User: The target is the protein known as predicted gene 49392, from Euteleostomi, possibly just one domain of it.

Its sequence is: MMSAAPSPDPSLDNEWKEWKTTFAKAYSLDEERHRRLMWEENKKKIEAHNADYERGKTSFYMGLNQFSDLVDET

The starting nanobody is: EVQLVESGGGLVQPGGSLTLSCAASGSISSYRTLAWYRQAPGKKRELVAGIISRVYLAYADSVKGRFTISRDNAKNSVYLQMNSLRAEDTAVYYCAVKLRSYDDDLHWGQGTLVTVSS

The two are predicted to dock like this:
């Protein structure tokens, strides 16, 4: 199990395809796995923030952009 | 030292459009946050739109669907496209950046006035 890598959530496949089309993304086969996993992580963070927005805890909502397949810098 | 210069403000009728520009002295590709804020007379400065941690877009609810933030790294510039303008959008608009995620401080431009009146 130490060598197991996270895998994409199949329920997000349609959204991923739509996002790629929207931002004209083209990846090599090797690159796409990494980009998809980063995209999923950023989407989860967006959803968590937007839940706080819906509860009135923040004054703005968040969304994906053309860079949402990159690592969130810390 | 970061210097930011806003331009593109002016007088516009309700329903009109404007594009604001912000030229930065430093490389915007390295900045953690790029944002537009606005301040109307007697009100607090508020976030309008932002590119946060590079990978997130943020918008105030009041501008949802009408304003779009963008960046052009080659021109070292940040833009705010404002469509369907309303009188309540009248404010001084400020470009702001955060250099690193651990900085507490935003660096501000001088502002550009947008007046929306019939």
């Amino acid at each position: 199990m130490m060598s197991a890598a996270p895998s994409p959530d199949p329920s997000l496949d349609n959204e991923w395809k739509e996002w790629k089309t929207t931002f004209a993304k083209a990846y090599s086969l090797d690159e796409e796995r990494h980009r998809r996993l980063m995209w999923e992580e950023n989407k989860k963070k967006i959803e968590a923030h937007n839940a706080d927005y819906e509860r009135g805890k923040t004054s703005f909502y968040m969304g994906l952009n053309q860079f949402s397949d990159l690592v969130d810098e810390t | 030292e970061v210097q930011l210069v806003e331009s593109g403000g002016g007088l516009v009728q309700p329903g009109g459009s404007l594009t604001l520009s912000c030229a930065a002295s430093g490389s915007i590709s390295s900045y953690r946050t790029l944002a537009w804020y606005r301040q109307a007379p007697g009100k607090k400065r508020e976030l309008v739109a932002g590119i946060i941690s590079r990978v997130y877009l943020a918008y105030a609810d009041s501008v949802k669907g009408r304003f779009t933030i963008s960046r052009d790294n080659a021109k070292n510039s940040v833009y705010l496209q404002m469509n369907s303008l309303r009188a309540e959008d009248t404010a001084v608009y400020y470009c702001a950046v955060k250099l690193r995620s651990y900085d507490d401080d935003l660096h501000w431009g001088q502002g550009t006035l947008v007046t929306v009146s019939s």

Which site are we looking at?

Expert: It spans a helical stretch including target Asn42, Lys45 and Ile46, a strand from Phe60 to Gly63, and a loop from Leu64 to Thr74. Numbering is sequential along each chain, with no antibody scheme. Every structure and binding verdict here is computed, not measured.

User: The starting nanobody has no reliable placement, so its contacts are unknown. Does p.Tyr59His/p.Ser101Asp, in CDR2 and CDR3, show enhanced predicted affinity over it?

Expert: No, diminished. The mutant cannot be placed reliably either, so no contact explains why. The start remains our reference, the design to beat.

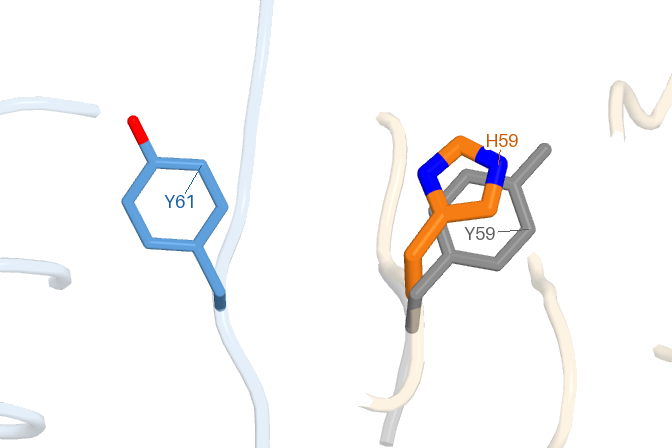
Binder p.Tyr59His beside target Tyr61, with the old side chain gray, the new one orange and target residues blue. In every panel, a dashed line is a polar contact in that particular model; the text follows the consensus of the predictions, so the two can differ.

User: Is predicted binding impaired by p.Ala58Trp in CDR2?

Expert: Yes, impaired. Tryptophan adds considerable bulk, but without a trustworthy pose, crowding is only a guess.

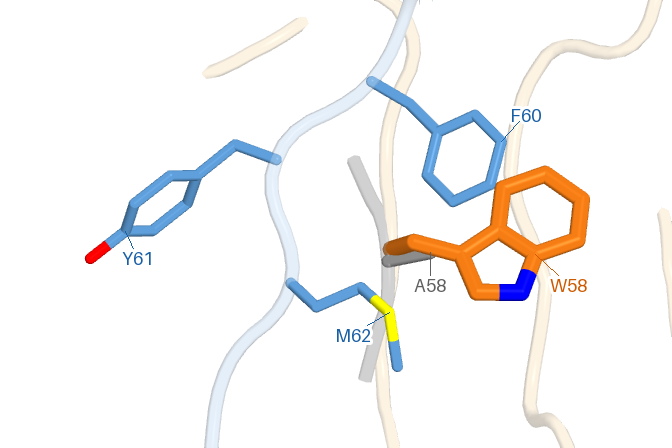
Binder p.Ala58Trp with target Phe60, Tyr61 and Met62.

User: Does p.Ile52Glu/p.Tyr102Asp, in CDR2 and CDR3, strengthen or weaken the modelled complex?

Expert: It weakens it. Two largely hydrophobic side chains become acids, but the docking stays uncertain and neither can be singled out.

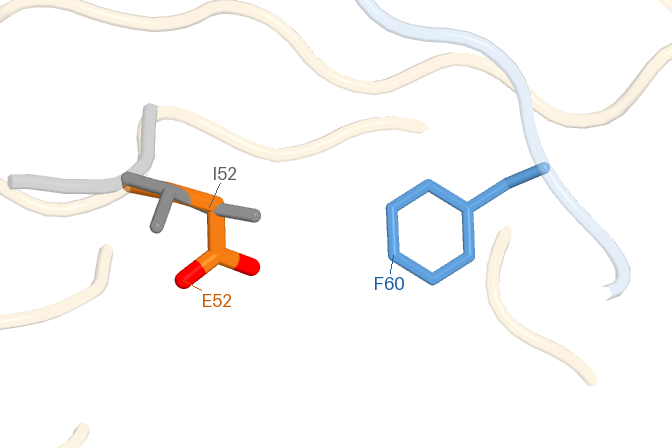
Binder p.Ile52Glu with target Phe60.

User: What is your verdict on p.Arg32Pro/p.Arg54Asn, in CDR1 and CDR2: a help, a hindrance or neither?

Expert: A predicted hindrance. Two positive charges go and proline restricts the backbone, though there is no settled pose to show which matters.

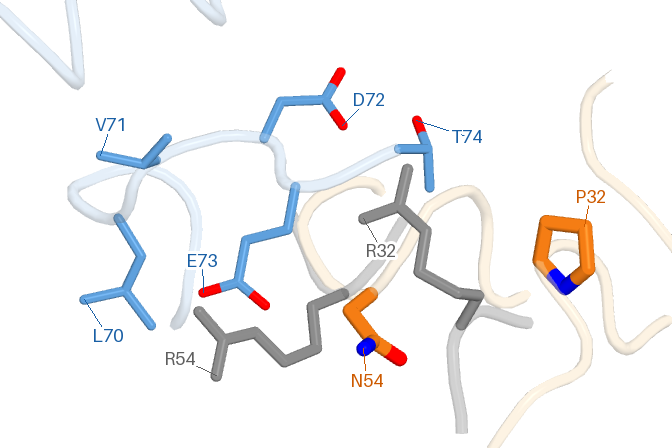
Binder p.Arg32Pro/p.Arg54Asn with target Leu70 through Thr74.

User: Where does p.Arg32Lys/p.Tyr59His stand relative to the reference?

Expert: Far ahead in predicted binding, and it becomes the reference. The nanobody now has a credible pose: its His59 forms a backbone-to-backbone hydrogen bond with target Tyr61, and its Lys32 grazes target Glu73. His59 also appears in an earlier losing mutant, so the gain cannot be assigned to histidine alone.

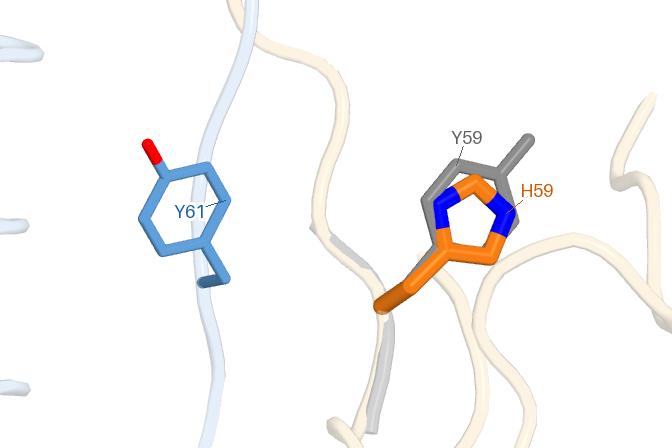
Binder p.Tyr59His with target Tyr61.

User: In CDR2, Val55 rests against target Asn42, Phe67, Leu70 and Asp72, and its backbone hydrogen-bonds to Ser68. Binder Ala58 touches target Phe60. Is p.Val55Glu/p.Ala58Thr likely to harm binding?

Expert: Yes, the predicted harm is large, and the pose becomes unreliable. A charge in valine's partly hydrophobic niche, near acidic target Asp72, is a plausible cause, though threonine may contribute.

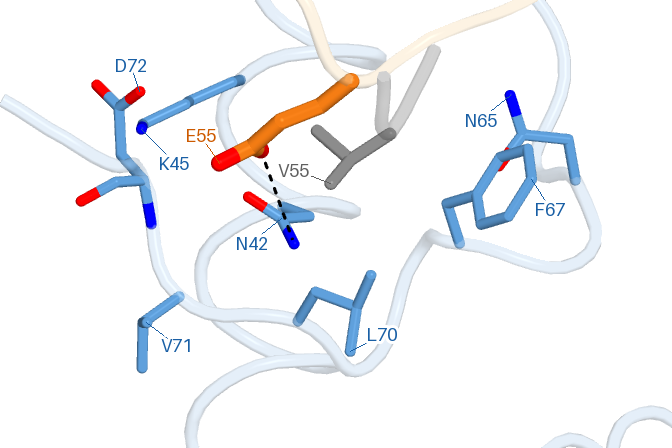
Binder p.Val55Glu with target Asn42, Phe67, Leu70 and Asp72.

User: Tyr56 in CDR2 lies against target Lys45, Ile46 and Met62 and hydrogen-bonds to Asn42 and Asp72. Asp105 in CDR3 has no lasting contact. Does p.Tyr56Phe/p.Asp105Ile enhance predicted affinity?

Expert: No, it diminishes it. Phenylalanine keeps the ring's packing but lacks the hydroxyl for those hydrogen bonds. Either that loss or an indirect effect of isoleucine could be responsible.

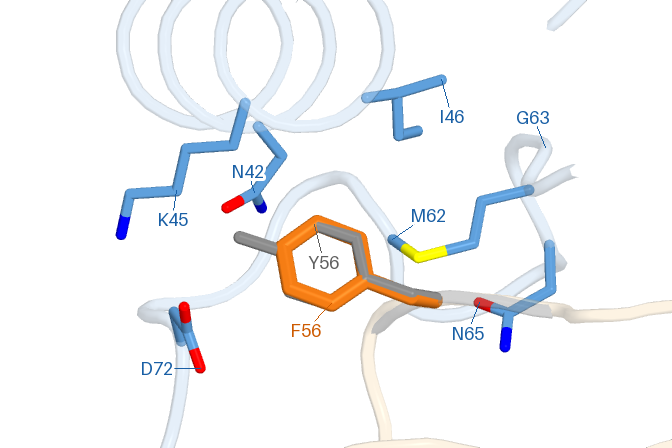
Binder p.Tyr56Phe with target Asn42, Lys45, Ile46, Met62 and Asp72.

User: Binder Ile52 leans on target Phe60. Is modelled binding impaired by p.Ile52Tyr?

Expert: Yes, severely, and no dependable pose remains. The space beside target Phe60 may suit a branched aliphatic side chain better than a long aromatic one.

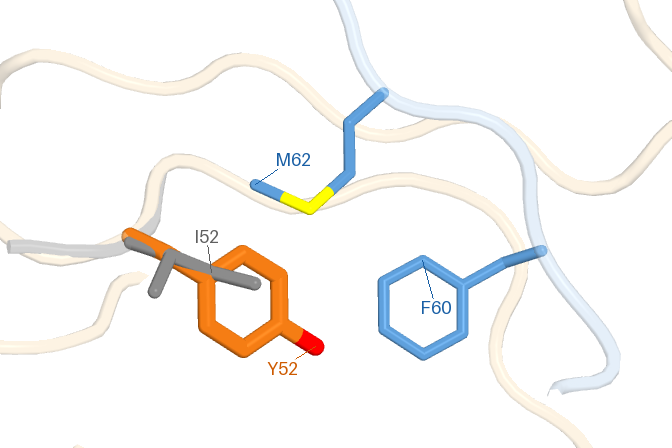
Binder p.Ile52Tyr with target Phe60 and Met62.

User: Leu57 and His59 in CDR2 pair backbones with target Gly63 and Tyr61, respectively. Does p.Leu57Asn/p.His59Tyr strengthen or weaken the complex?

Expert: It is predicted to strengthen it, giving a new reference with Lys32, Asn57 and the original Tyr59. Both backbone bonds persist. Asn57 also touches and hydrogen-bonds to target Asn65, while Tyr59 settles against target Tyr61. The side chains appear to reinforce the strand pairing, though their shares are not separated.

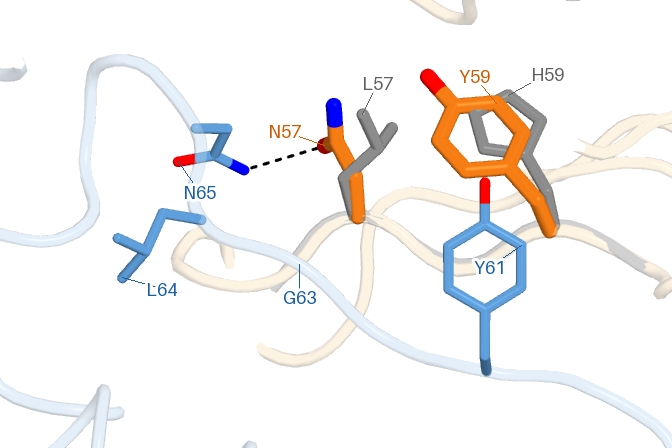
Binder p.Leu57Asn/p.His59Tyr with target Tyr61, Gly63 and Asn65.

User: Binder Asn57 has that bond to target Asn65, whereas Thr33 in CDR1 has no stable contact. Your verdict on p.Thr33Asp/p.Asn57Leu?

Expert: A hindrance to predicted binding. Leucine keeps the backbone pairing and touches target Asn65 without hydrogen-bonding to it, while binder Lys32 gains contact with target Thr74. This suggests the polar bond is useful, although the added aspartate could also cost something.

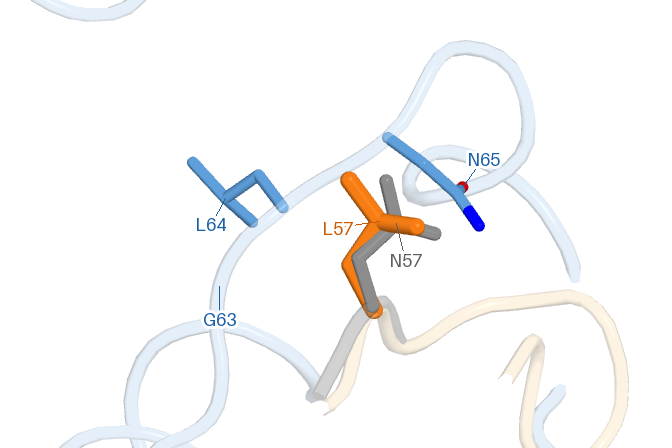
Binder p.Asn57Leu with target Gly63, Leu64 and Asn65.

User: Binder Tyr56 still hydrogen-bonds to target Asn42 and Asp72. Where does p.Tyr56Phe alone stand?

Expert: About level in predicted binding, so the reference keeps tyrosine. The packing survives while the hydrogen bonds vanish, suggesting the hydroxyl is dispensable. That casts suspicion on p.Asp105Ile in the earlier pair, although the background differs.

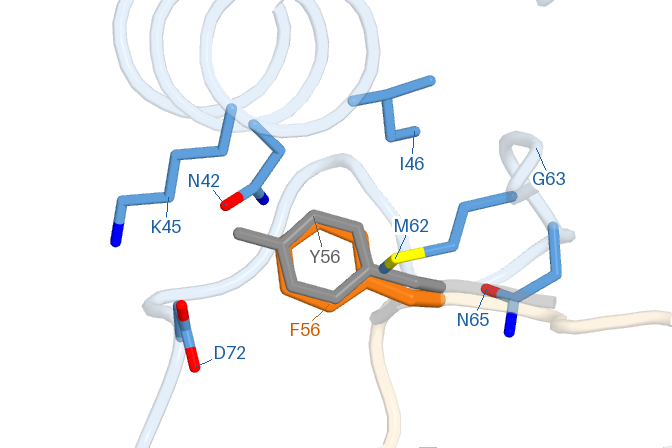
Binder p.Tyr56Phe with target Asn42, Lys45, Ile46, Met62 and Asp72.

User: In CDR2, Ile51 just brushes target Asn65, and Ala58 meets target Phe60. Is p.Ile51His/p.Ala58Met likely to be harmful?

Expert: Yes, very harmful in the prediction. His51 hydrogen-bonds to target Asn65 and touches Phe67, Met58 still meets target Phe60, and binder Lys64 reaches target Tyr53. Binder Tyr56 loses its bond to target Asn42, but that bond already looks dispensable. The contacts do not explain the drop; perhaps the new side chains strain the fit.

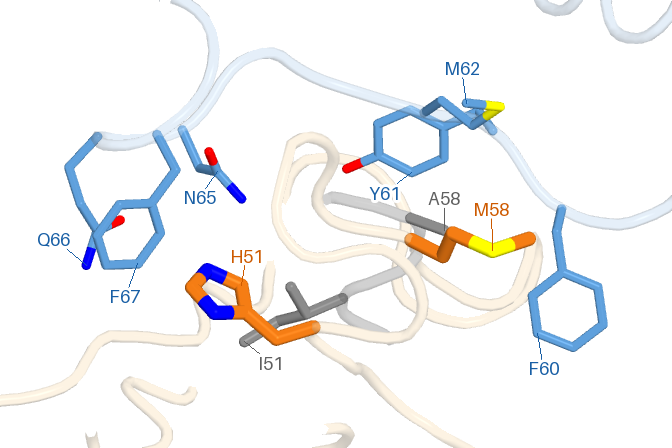
Binder p.Ile51His/p.Ala58Met with target Phe60, Asn65 and Phe67.

User: Binder Val55 nestles among target Asn42, Phe67, Leu70 and Asp72. Is predicted binding impaired by p.Val55His?

Expert: Yes, greatly, and the nanobody no longer docks convincingly. This time position 55 is isolated. Together with the glutamate mutant, it suggests a niche that favors a compact, nonpolar side chain.

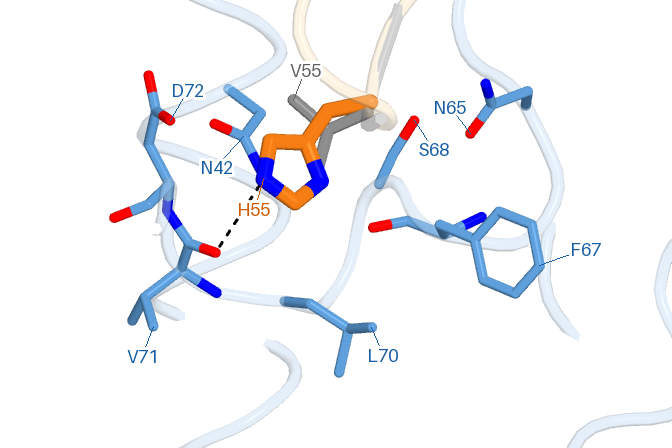
Binder p.Val55His with target Asn42, Phe67, Leu70 and Asp72.

User: The side chains of binder Asn57 and Tyr59 meet target Asn65 and Tyr61. Does p.Asn57Asp/p.Tyr59Asn strengthen or weaken the modelled complex?

Expert: It weakens it. Both positions keep the same partners and hydrogen bonds, so the contacts offer no clear reason. The new charge or the missing aromatic surface might be the cost.

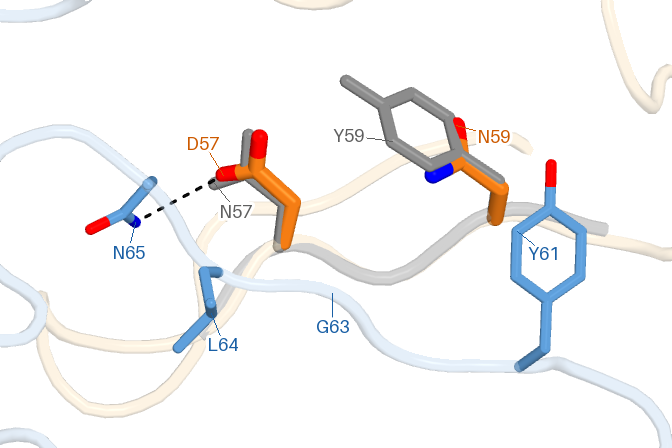
Binder p.Asn57Asp/p.Tyr59Asn with target Tyr61, Gly63 and Asn65.

User: Given binder Asn57's bonds to target Gly63 and Asn65, is p.Asn57Thr a help, a hindrance or neither?

Expert: Neither, really, as predicted, and Asn57 stays. Threonine keeps both hydrogen bonds while giving up the packing against target Asn65. A small, neutral hydrogen-bonding side chain seems sufficient.

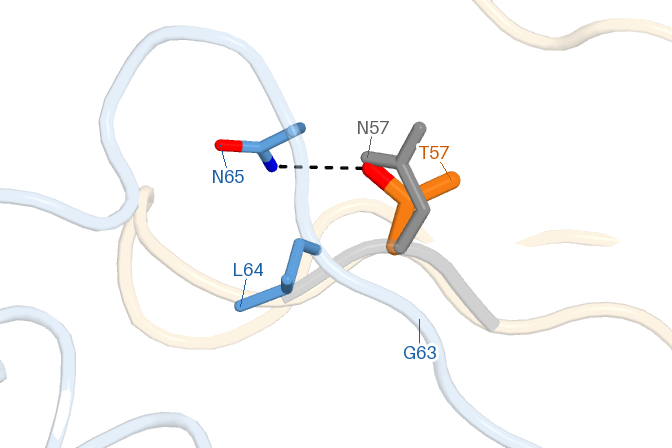
Binder p.Asn57Thr with target Gly63, Leu64 and Asn65.

User: Binder Tyr56 sits against the target helix, and Tyr59 against target Tyr61. Where does p.Tyr56Phe/p.Tyr59Leu stand?

Expert: Behind the reference in predicted binding. Phe56 again packs without the hydrogen bonds, and Leu59 keeps only its backbone bond. Binder Arg100 gains a salt bridge to target Glu73, while binder Arg71 leaves target Phe67. Since p.Tyr56Phe alone is about neutral, losing the ring at 59 is the likelier cause.

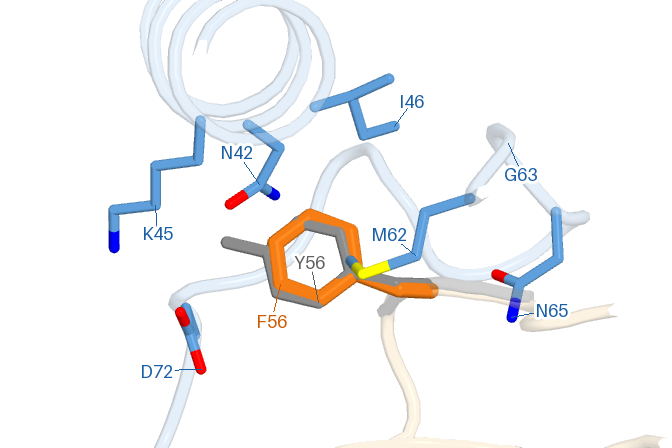
Binder p.Tyr56Phe with target Asn42, Lys45, Ile46, Met62 and Asp72.

User: Binder Tyr56 spans target Ile46 and Met62, and its neighbor Asn57 engages target Asn65. Is p.Tyr56Asn/p.Asn57Arg likely to harm binding?

Expert: Yes, a large loss is predicted, with no reliable pose. Removing the ring probably sacrifices its packing, and arginine may be too long for its spot, but the effects cannot be separated.

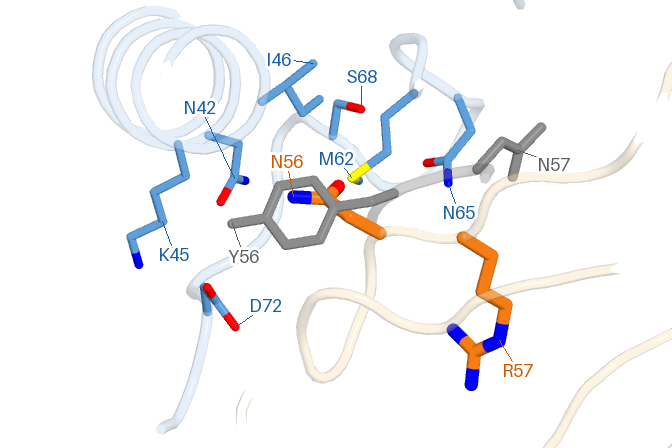
Binder p.Tyr56Asn/p.Asn57Arg with target Asn42, Ile46, Met62 and Asn65.

User: Ser53 in CDR2 hydrogen-bonds to target Asp72. Does p.Ser53Tyr show enhanced predicted affinity over the reference?

Expert: Yes, enhanced, and it becomes the reference. Binder Tyr53 trades that bond for a backbone-to-backbone one with target Glu73 and lies against Glu73 and Thr74. Binder Arg54 also gains contact with target Phe67. The broad ring probably gives the target's tail a surface to rest on.

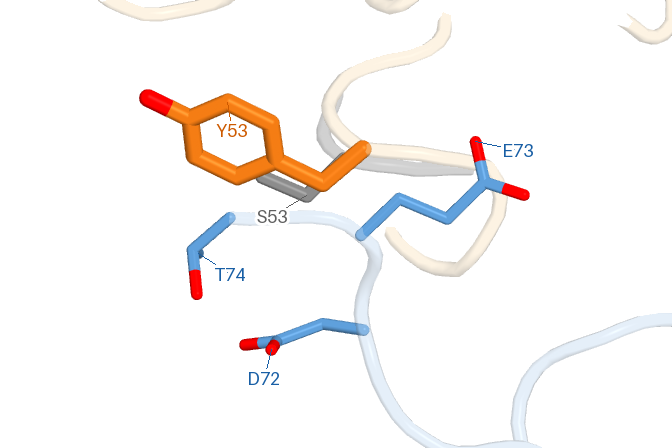
Binder p.Ser53Tyr with target Asp72, Glu73 and Thr74.

User: Which design is best overall?

Expert: The one carrying p.Arg32Lys/p.Ser53Tyr/p.Leu57Asn. Its predicted binding is far better than the start's, with moderate confidence in the interface.

Its sequence is: EVQLVESGGGLVQPGGSLTLSCAASGSISSYKTLAWYRQAPGKKRELVAGIIYRVYNAYADSVKGRFTISRDNAKNSVYLQMNSLRAEDTAVYYCAVKLRSYDDDLHWGQGTLVTVSS

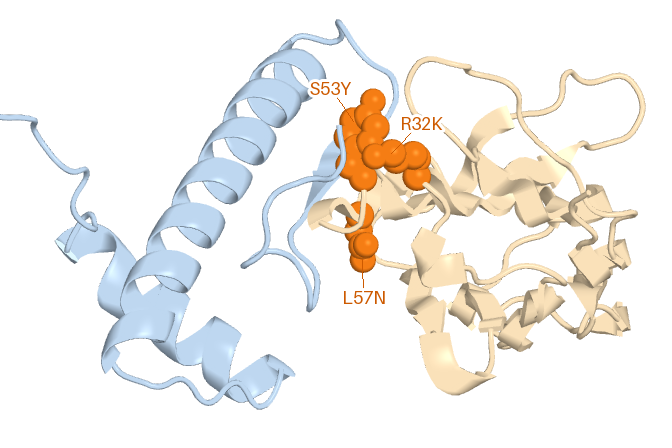
The whole final complex, target pale blue and binder pale orange, with side chains that differ from the start as orange spheres.

User: What does this target want from a binder?

Expert: The predictions favor an interface carried by CDR2, with the backbones of binder positions 57 and 59 paired to target Gly63 and Tyr61. Framework Asp61 extends that pairing to target Ser59 and hydrogen-bonds to target Tyr53. At the other end, binder Arg54 forms a salt bridge with target Glu73.

On the binder, they favor tyrosine at 53 against the target's tail, compact valine at 55, and an aromatic ring at 56, where the hydroxyl seems optional. Position 57 suits asparagine or threonine, bonded to target Asn65, and 59 suits tyrosine against target Tyr61. Lys32 accompanies the large gain, but its own role is unresolved.

They disfavor tyrosine at 52 and larger polar residues at 55. Less certainly, because those mutations come in pairs or lack a pose, they also disfavor charge at 57, anything bulkier than alanine at 58, and losing the ring at 56 or 59.